Q: The target is an Acinetobacter Knr4/Smi1-like domain-containing protein: MTLLKTHIEFRSDNFPPTSEEKEEWDRQIWGHTLAKYLSEELPKYGLNVSDFINEDWGYLIPLADEKFKGIWVGCNHYQEYENGFWVFIDPCRPIIKKGFFKKIDISEQLTFVADILNEILTSNPEIYAQHWWDEKDMKLIGE
The starting binder is a nanobody: QVQLQESGGGLVQAGGSLRLSCAASGNTGIIKLVGWYRQAPGKEREFVAAILRSGSTLYADSVKGRFTISRDNAKNTVYLQMNSLKPEDTAVYYCASGSGEYWGQGTQVTVSS

Folding the sequences together gives this model.
Amino acid sequence: MTLLKTHIEFRSDNFPPTSEEKEEWDRQIWGHTLAKYLSEELPKYGLNVSDFINEDWGYLIPLADEKFKGIWVGCNHYQEYENGFWVFIDPCRPIIKKGFFKKIDISEQLTFVADILNEILTSNPEIYAQHWWDEKDMKLIGE
Amino acid sequence: QVQLQESGGGLVQAGGSLRLSCAASGNTGIIKLVGWYRQAPGKEREFVAAILRSGSTLYADSVKGRFTISRDNAKNTVYLQMNSLKPEDTAVYYCASGSGEYWGQGTQVTVSS
């Protein structure tokens, strides 16, 4: 059984809330500036994106390439720290169903996307305290 | 400007092996991602394999277990070891940067029965 590390937390002062997000401060969910940054960086590594989508939990960045179909990157503010953020990959499990009788192992795709995110986040000197979590560890800290 | 140069193509019998090289030169550091693609006559270009500068890899399903991508960052060179070659692997093989900004000229691989 492979435990995939699909969630990364970090800190940075470079992703403040926008004016619109400040008006919705009671939701305590932001990440537009981070989503825009990731959307600009991901294509430099061959992960094409079309746009990012505001959700009630944060921002969703769908991957556009056929080989990553059904995989997306999400991001939001991590409320424990004022400058803390989450970035994560969905689905977080390596086996998915495709149609009624097909199961597809996407562990290589998930790992590759995670490694690209790691390159992006660790190569920026204004981003620090990076820590990867798997699904098991996420249940422990989110509970 | 980055230049990518493939080498190592040729004619080989089915079941044989070839090793392709992709050497990067010019005004560059270590390229963030290098991919191998191939195009057979009358077909669309298809993804074969990719490698990050960290060493992480991704393969197309059609080549898993037969092809191995690797890199030597000191030589700024990426390799594609192709084992158990099939006639269906016949194509021009290209290396490219992940951004798609730089492509090599291609190297012909021909696998005979």

A: Every structure and outcome here is a computed prediction, not a measurement.

Q: Numbering each chain sequentially, binder Ser56 in CDR2 touches and hydrogen-bonds to target Asp115. Is S56I likely to make the binder stickier?

A: No, it is predicted to be less sticky, with no reliable pose. Isoleucine lacks the hydroxyl that probably secures this contact.

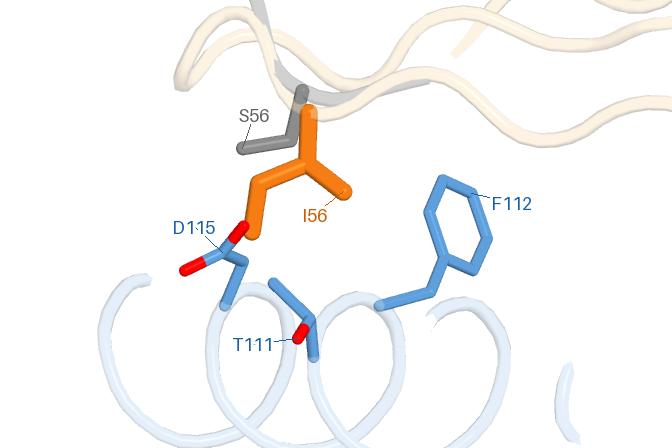
S56I overlaid on the earlier pose near target Asp115, with the old side chain gray, the new orange and target residues blue. Each close-up shows one of several predicted models, with close polar atoms joined by dashes; the text goes by what most predictions agree on, which may be fewer bonds.

Q: Binder Leu58 in CDR2 rests against target Lys67, Phe68, Glu108, Gln109 and Phe112. Weaker or stronger with L58W?

A: Weaker, as modelled, and its placement is uncertain. Tryptophan may be too bulky here.

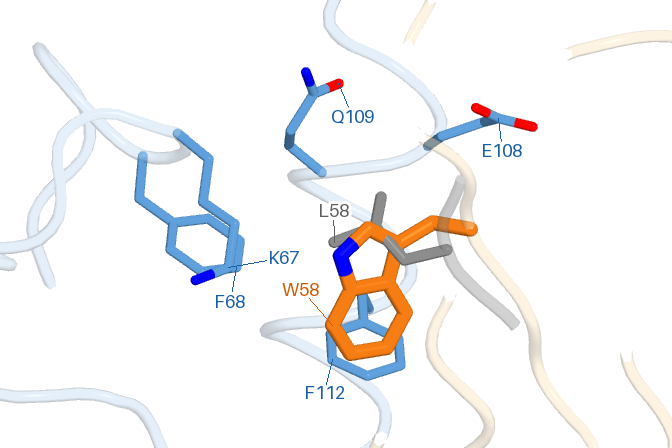
L58W overlaid on the earlier pose near target Phe68 and Phe112.

Q: In which direction do V34T and L58F push binding? Binder Val34 in CDR1, unlike Leu58, makes no steady contact.

A: Downward in the prediction, without a dependable pose. Another aromatic ring may fit poorly at 58, but neither mutation is isolated.

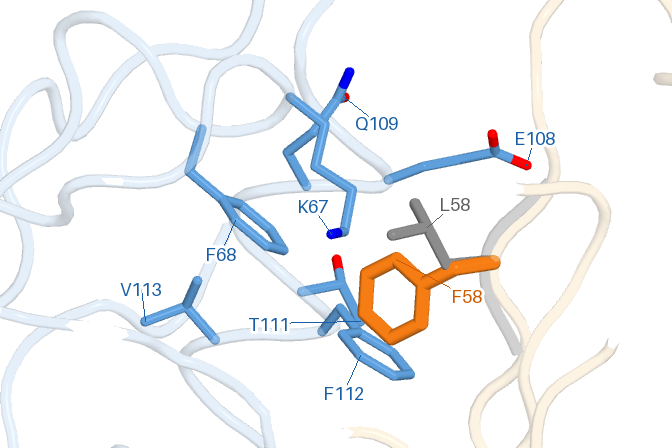
L58F overlaid on the earlier pose near target Phe68 and Phe112.

Q: Binder Ser99 in CDR3 grazes target Pro43 and Lys44. Is S99W likely to add stickiness?

A: No, weaker binding is expected. The pose is unclear; perhaps this edge cannot accommodate a large ring.

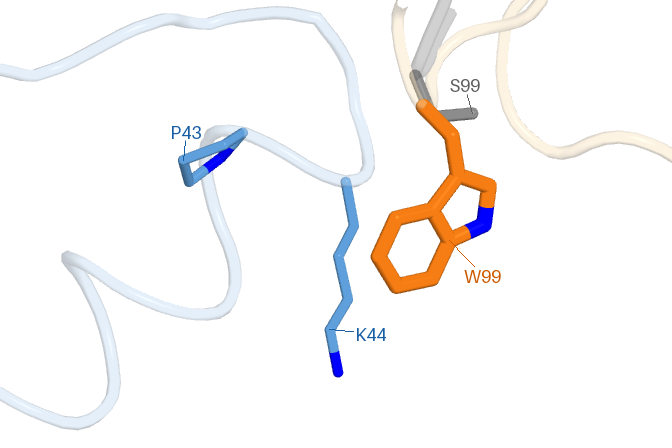
S99W beside target Pro43 and Lys44.

Q: Weaker or stronger with L58I, reshaping the side chain against target Phe68 and Phe112?

A: Stronger by prediction, making it the running best. Ile58 keeps the same neighbors. Binder Lys32 gains contact with target Lys44, while binder Ser54 and the Tyr59 backbone hydrogen-bond to target Glu119 and Lys67, respectively. Binder Phe47 leaves target Lys67, and binder Arg53 loses its salt bridge to target Glu119. The binder may settle slightly differently.

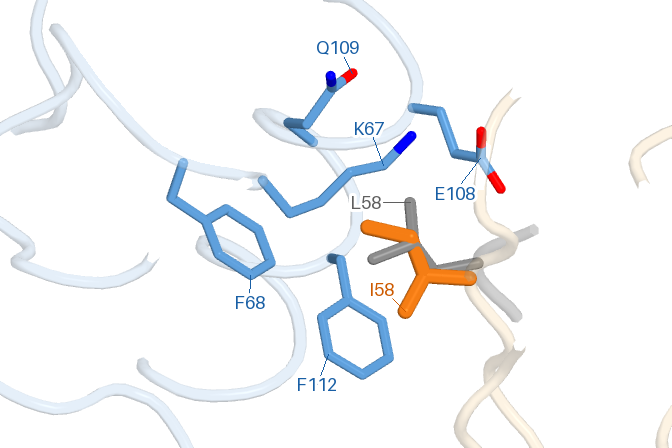
L58I beside target Lys67, Phe68 and Phe112.

Q: Binder Leu52 in CDR2 lies against target Phe112, Asp115 and Ile116. Which way does L52R push binding?

A: Sharply downward, as computed, with no trustworthy pose. A long, charged side chain probably suits this largely hydrophobic helix face poorly.

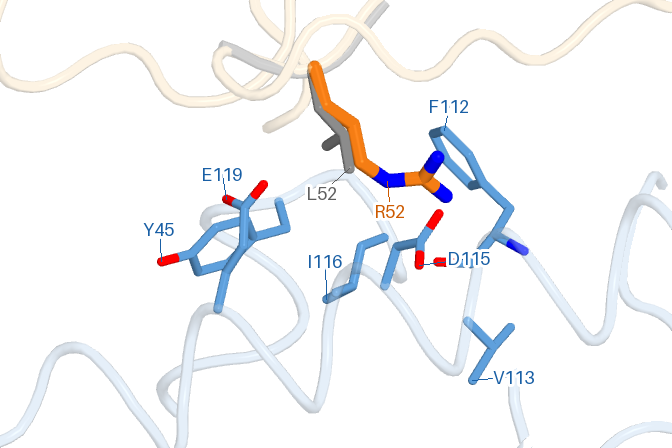
L52R overlaid on the earlier pose near target Phe112 and Ile116.

Q: The backbone of binder Tyr59 in CDR2 hydrogen-bonds to target Lys67 and Glu108. Is Y59R likely stickier?

A: No, it is predicted less sticky. Arg59 keeps the backbone bond to target Glu108 and adds a salt bridge there, but binder Lys64 loses its own. Binder Arg53 regains target Glu119 as binder Ser54 loses it, and binder Lys32 leaves target Lys44. The new charge seems merely to trade interactions.

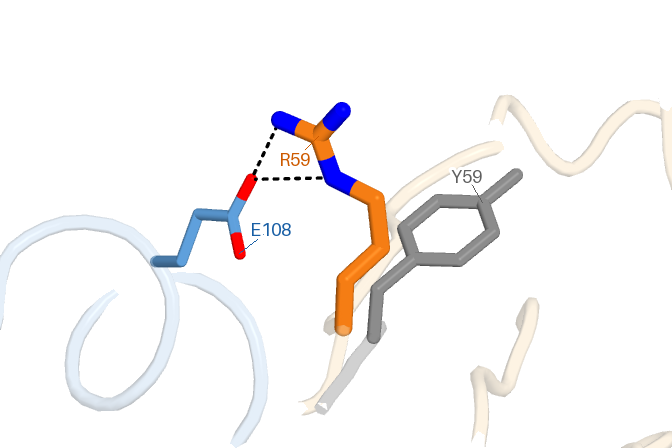
Y59R beside target Glu108.

Q: Weaker or stronger with I58A, shortening the side chain that meets target Phe68 and Phe112?

A: Much weaker in the model, with the pose unresolved. Alanine probably leaves this pocket underfilled.

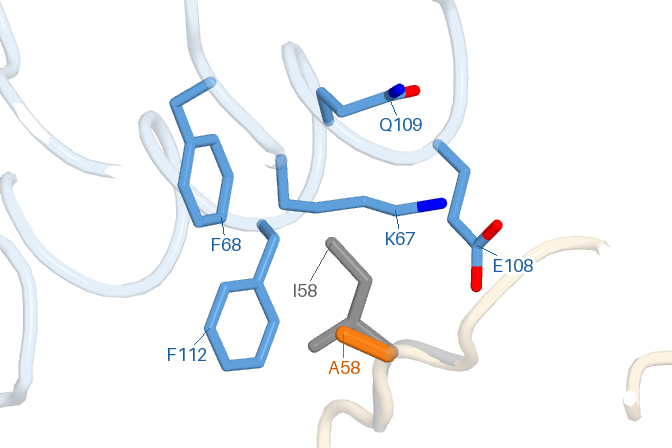
I58A overlaid on the earlier pose near target Phe68 and Phe112.

Q: Binder Leu33 in CDR1 contacts target Tyr45 and Phe112. In which direction does L33Y push binding?

A: Strongly upward by prediction; it joins L58I in the running best. Tyr33 lies against target Tyr45 and Gly46, while binder Ser99 now touches target Pro43 and hydrogen-bonds to its backbone. The flat ring may suit the surface around glycine and help seat CDR3.

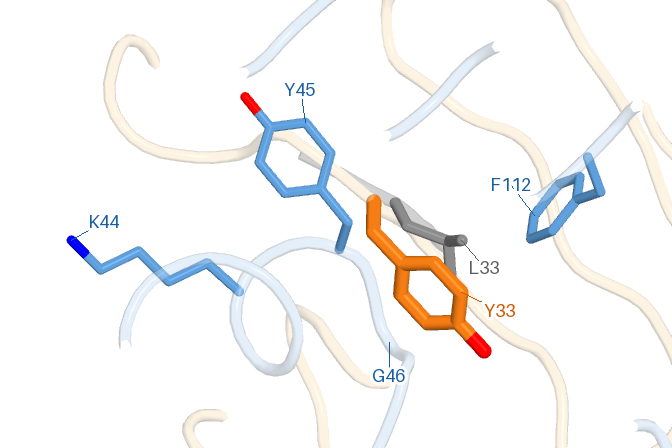
L33Y beside target Tyr45, Gly46 and Phe112.

Q: Binder Lys32 in CDR1 leans on target Lys44 and Tyr45. Is K32Q likely stickier?

A: No, far less sticky, as modelled. Gln32 retains only target Tyr45, suggesting that lysine's long hydrocarbon stem supplies useful packing.

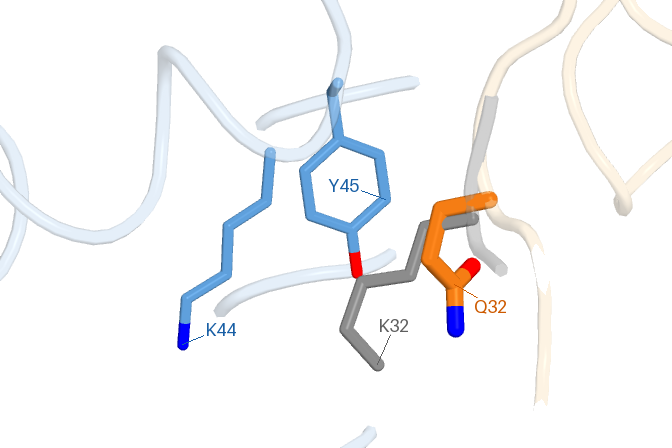
K32Q beside target Lys44 and Tyr45.

Q: Binder Tyr33 meets target Tyr45 and Gly46, and binder Thr57 in CDR2 brushes target Glu108 and Phe112. Weaker or stronger with Y33D plus T57L?

A: Much weaker is the prediction, with uncertain placement. Exchanging the ring for a charge could be costly, though T57L may contribute.

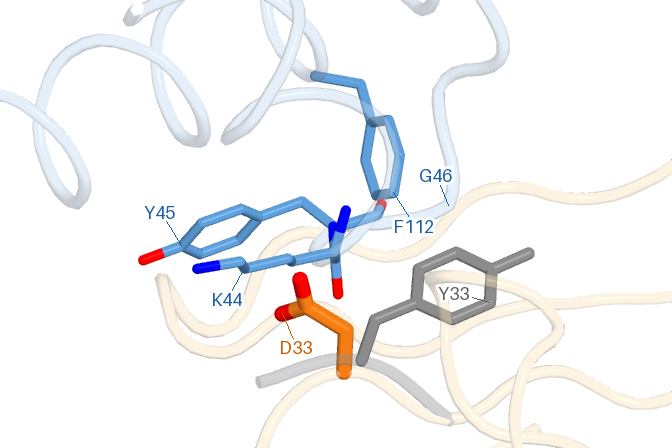
Y33D overlaid on the earlier pose near target Tyr45 and Gly46.

Q: Binder Ile58 still sits against target Lys67, Phe68 and Phe112. Which way does the reversion I58L push binding?

A: Nowhere; predicted binding stays about level, and the running best keeps isoleucine. Leu58 loses target Lys67, which binder Phe47 picks up. Binder Tyr59 loses its backbone bonds, and binder Asp61 its salt bridge to target Lys67. Isoleucine's earlier advantage apparently depends on the surrounding sequence.

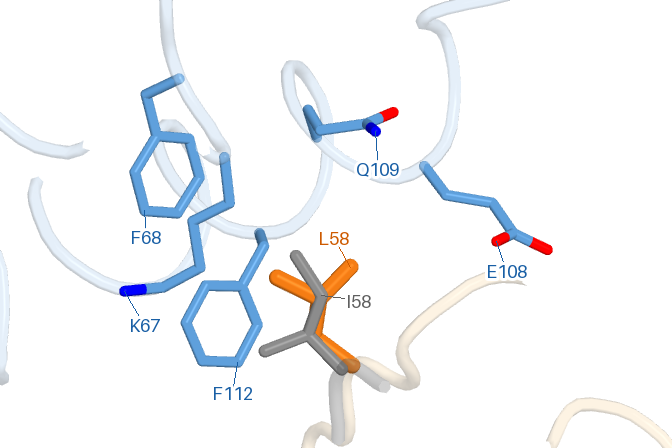
I58L beside target Lys67, Phe68 and Phe112.

Q: Binder Ser99 touches target Pro43 and hydrogen-bonds to it and to target Asn48. Is S99R likely stickier?

A: No, it is expected to be far less sticky. Arg99 only rests against target Asn48. Serine's small size and hydroxyl probably permit the close hydrogen bonding.

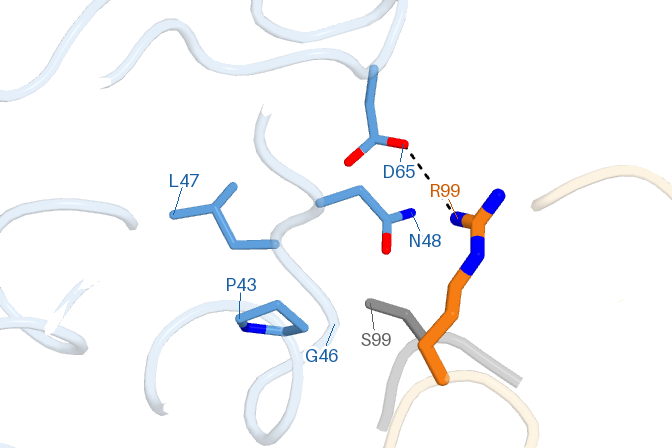
S99R beside target Pro43 and Asn48.

Q: Binder Ala50 in CDR2 just reaches target Phe112. Weaker or stronger with A50I?

A: Much weaker, as computed, and no pose is convincing. Branching next to the backbone may crowd this spot.

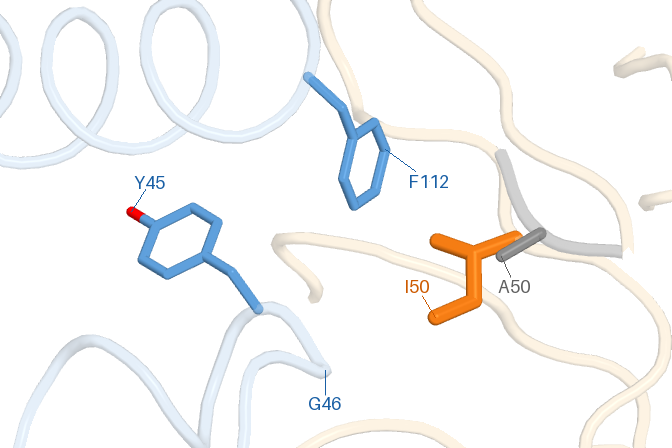
A50I beside target Tyr45, Gly46 and Phe112.

Q: In which direction does Y33N push binding, replacing the ring against target Tyr45 and Gly46?

A: Steeply downward in the model, leaving the pose in doubt. Even a neutral polar replacement fares badly, suggesting that the lost packing surface matters.

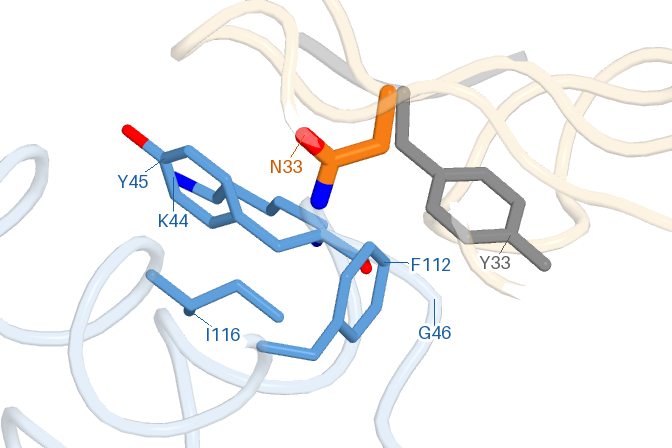
Y33N overlaid on the earlier pose near target Tyr45 and Gly46.

Q: Binder Leu52 now contacts target Phe112 and Ile116. Is L52Y likely stickier?

A: No, far weaker binding is predicted, without a settled pose. Like arginine, tyrosine may be too large or polar here.

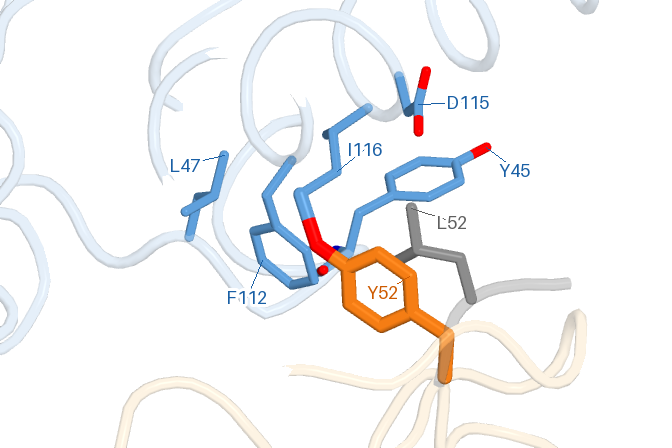
L52Y beside target Phe112 and Ile116.

Q: Binder Gly98 in CDR3 skims target Pro43, Lys44 and Gly46. Weaker or stronger with G98P?

A: Much weaker by prediction. Pro98 skims the same residues, but binder Ser99 loses its packing and hydrogen bonds with target Pro43. Proline's rigidity probably distorts the loop.

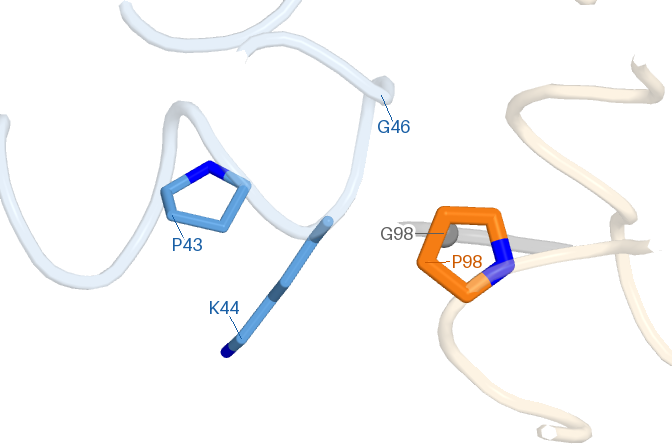
G98P beside target Pro43, Lys44 and Gly46.

Q: Binder Ala50 grazes target Phe112, which binder Leu52 contacts along with target Ile116. Which way do A50L and L52I together push binding?

A: Upward, as modelled, giving a new running best. Leu50 meets target Gly46 and Phe112, and Ile52 covers target Phe112, Asp115 and Ile116. Binder Tyr33 gains target Lys44, although binder Tyr59 and Ser99 lose hydrogen bonds to target Glu108 and Pro43, respectively. Fuller hydrophobic packing may outweigh those losses, but neither mutation can be credited alone.

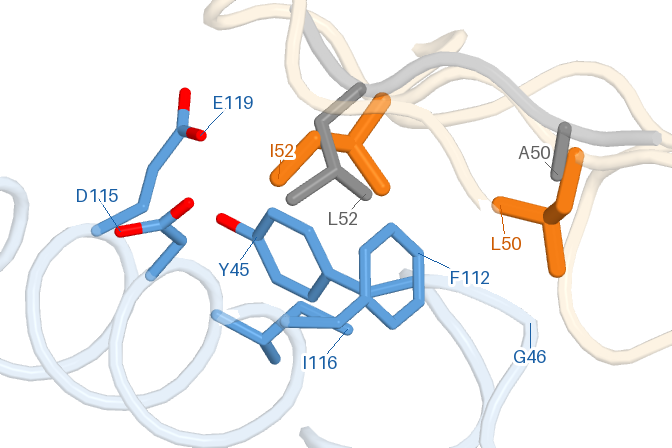
A50L and L52I beside target Gly46, Phe112 and Ile116.

Q: Which variant is best overall?

A: The one carrying L33Y, A50L, L52I and L58I, predicted to bind far better than the start, with a confidently modelled interface: QVQLQESGGGLVQAGGSLRLSCAASGNTGIIKYVGWYRQAPGKEREFVALIIRSGSTIYADSVKGRFTISRDNAKNTVYLQMNSLKPEDTAVYYCASGSGEYWGQGTQVTVSS

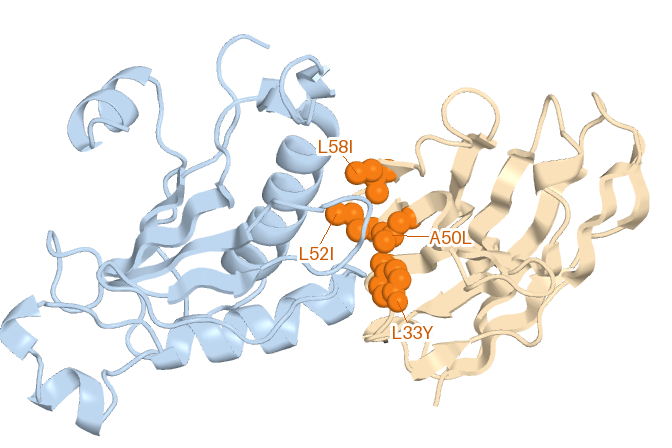
The final complex, target pale blue and binder pale orange, with side chains that differ from the start as orange spheres.

Q: What does this target want from a binder?

A: The predictions favor medium aliphatic side chains around target Phe112: isoleucine or leucine at binder position 58, and Leu50 paired with Ile52. Against target Lys44, Tyr45 and Gly46, they favor binder Tyr33's ring beside the long Lys32, with flexible Gly98 and small Ser99 near target Pro43.

Polar contacts complete the modelled interface. Binder Ser54 and Ser56 hydrogen-bond to target Glu119 and Asp115, and the binder's framework Asp61 and Lys64 form salt bridges with target Lys67 and Glu108, respectively.

In the binder, the predictions disfavor aromatics or alanine at 58, arginine or tyrosine at 52, short polar residues at 33, bulk at 99 and proline at 98, as well as K32Q, A50I, S56I and Y59R.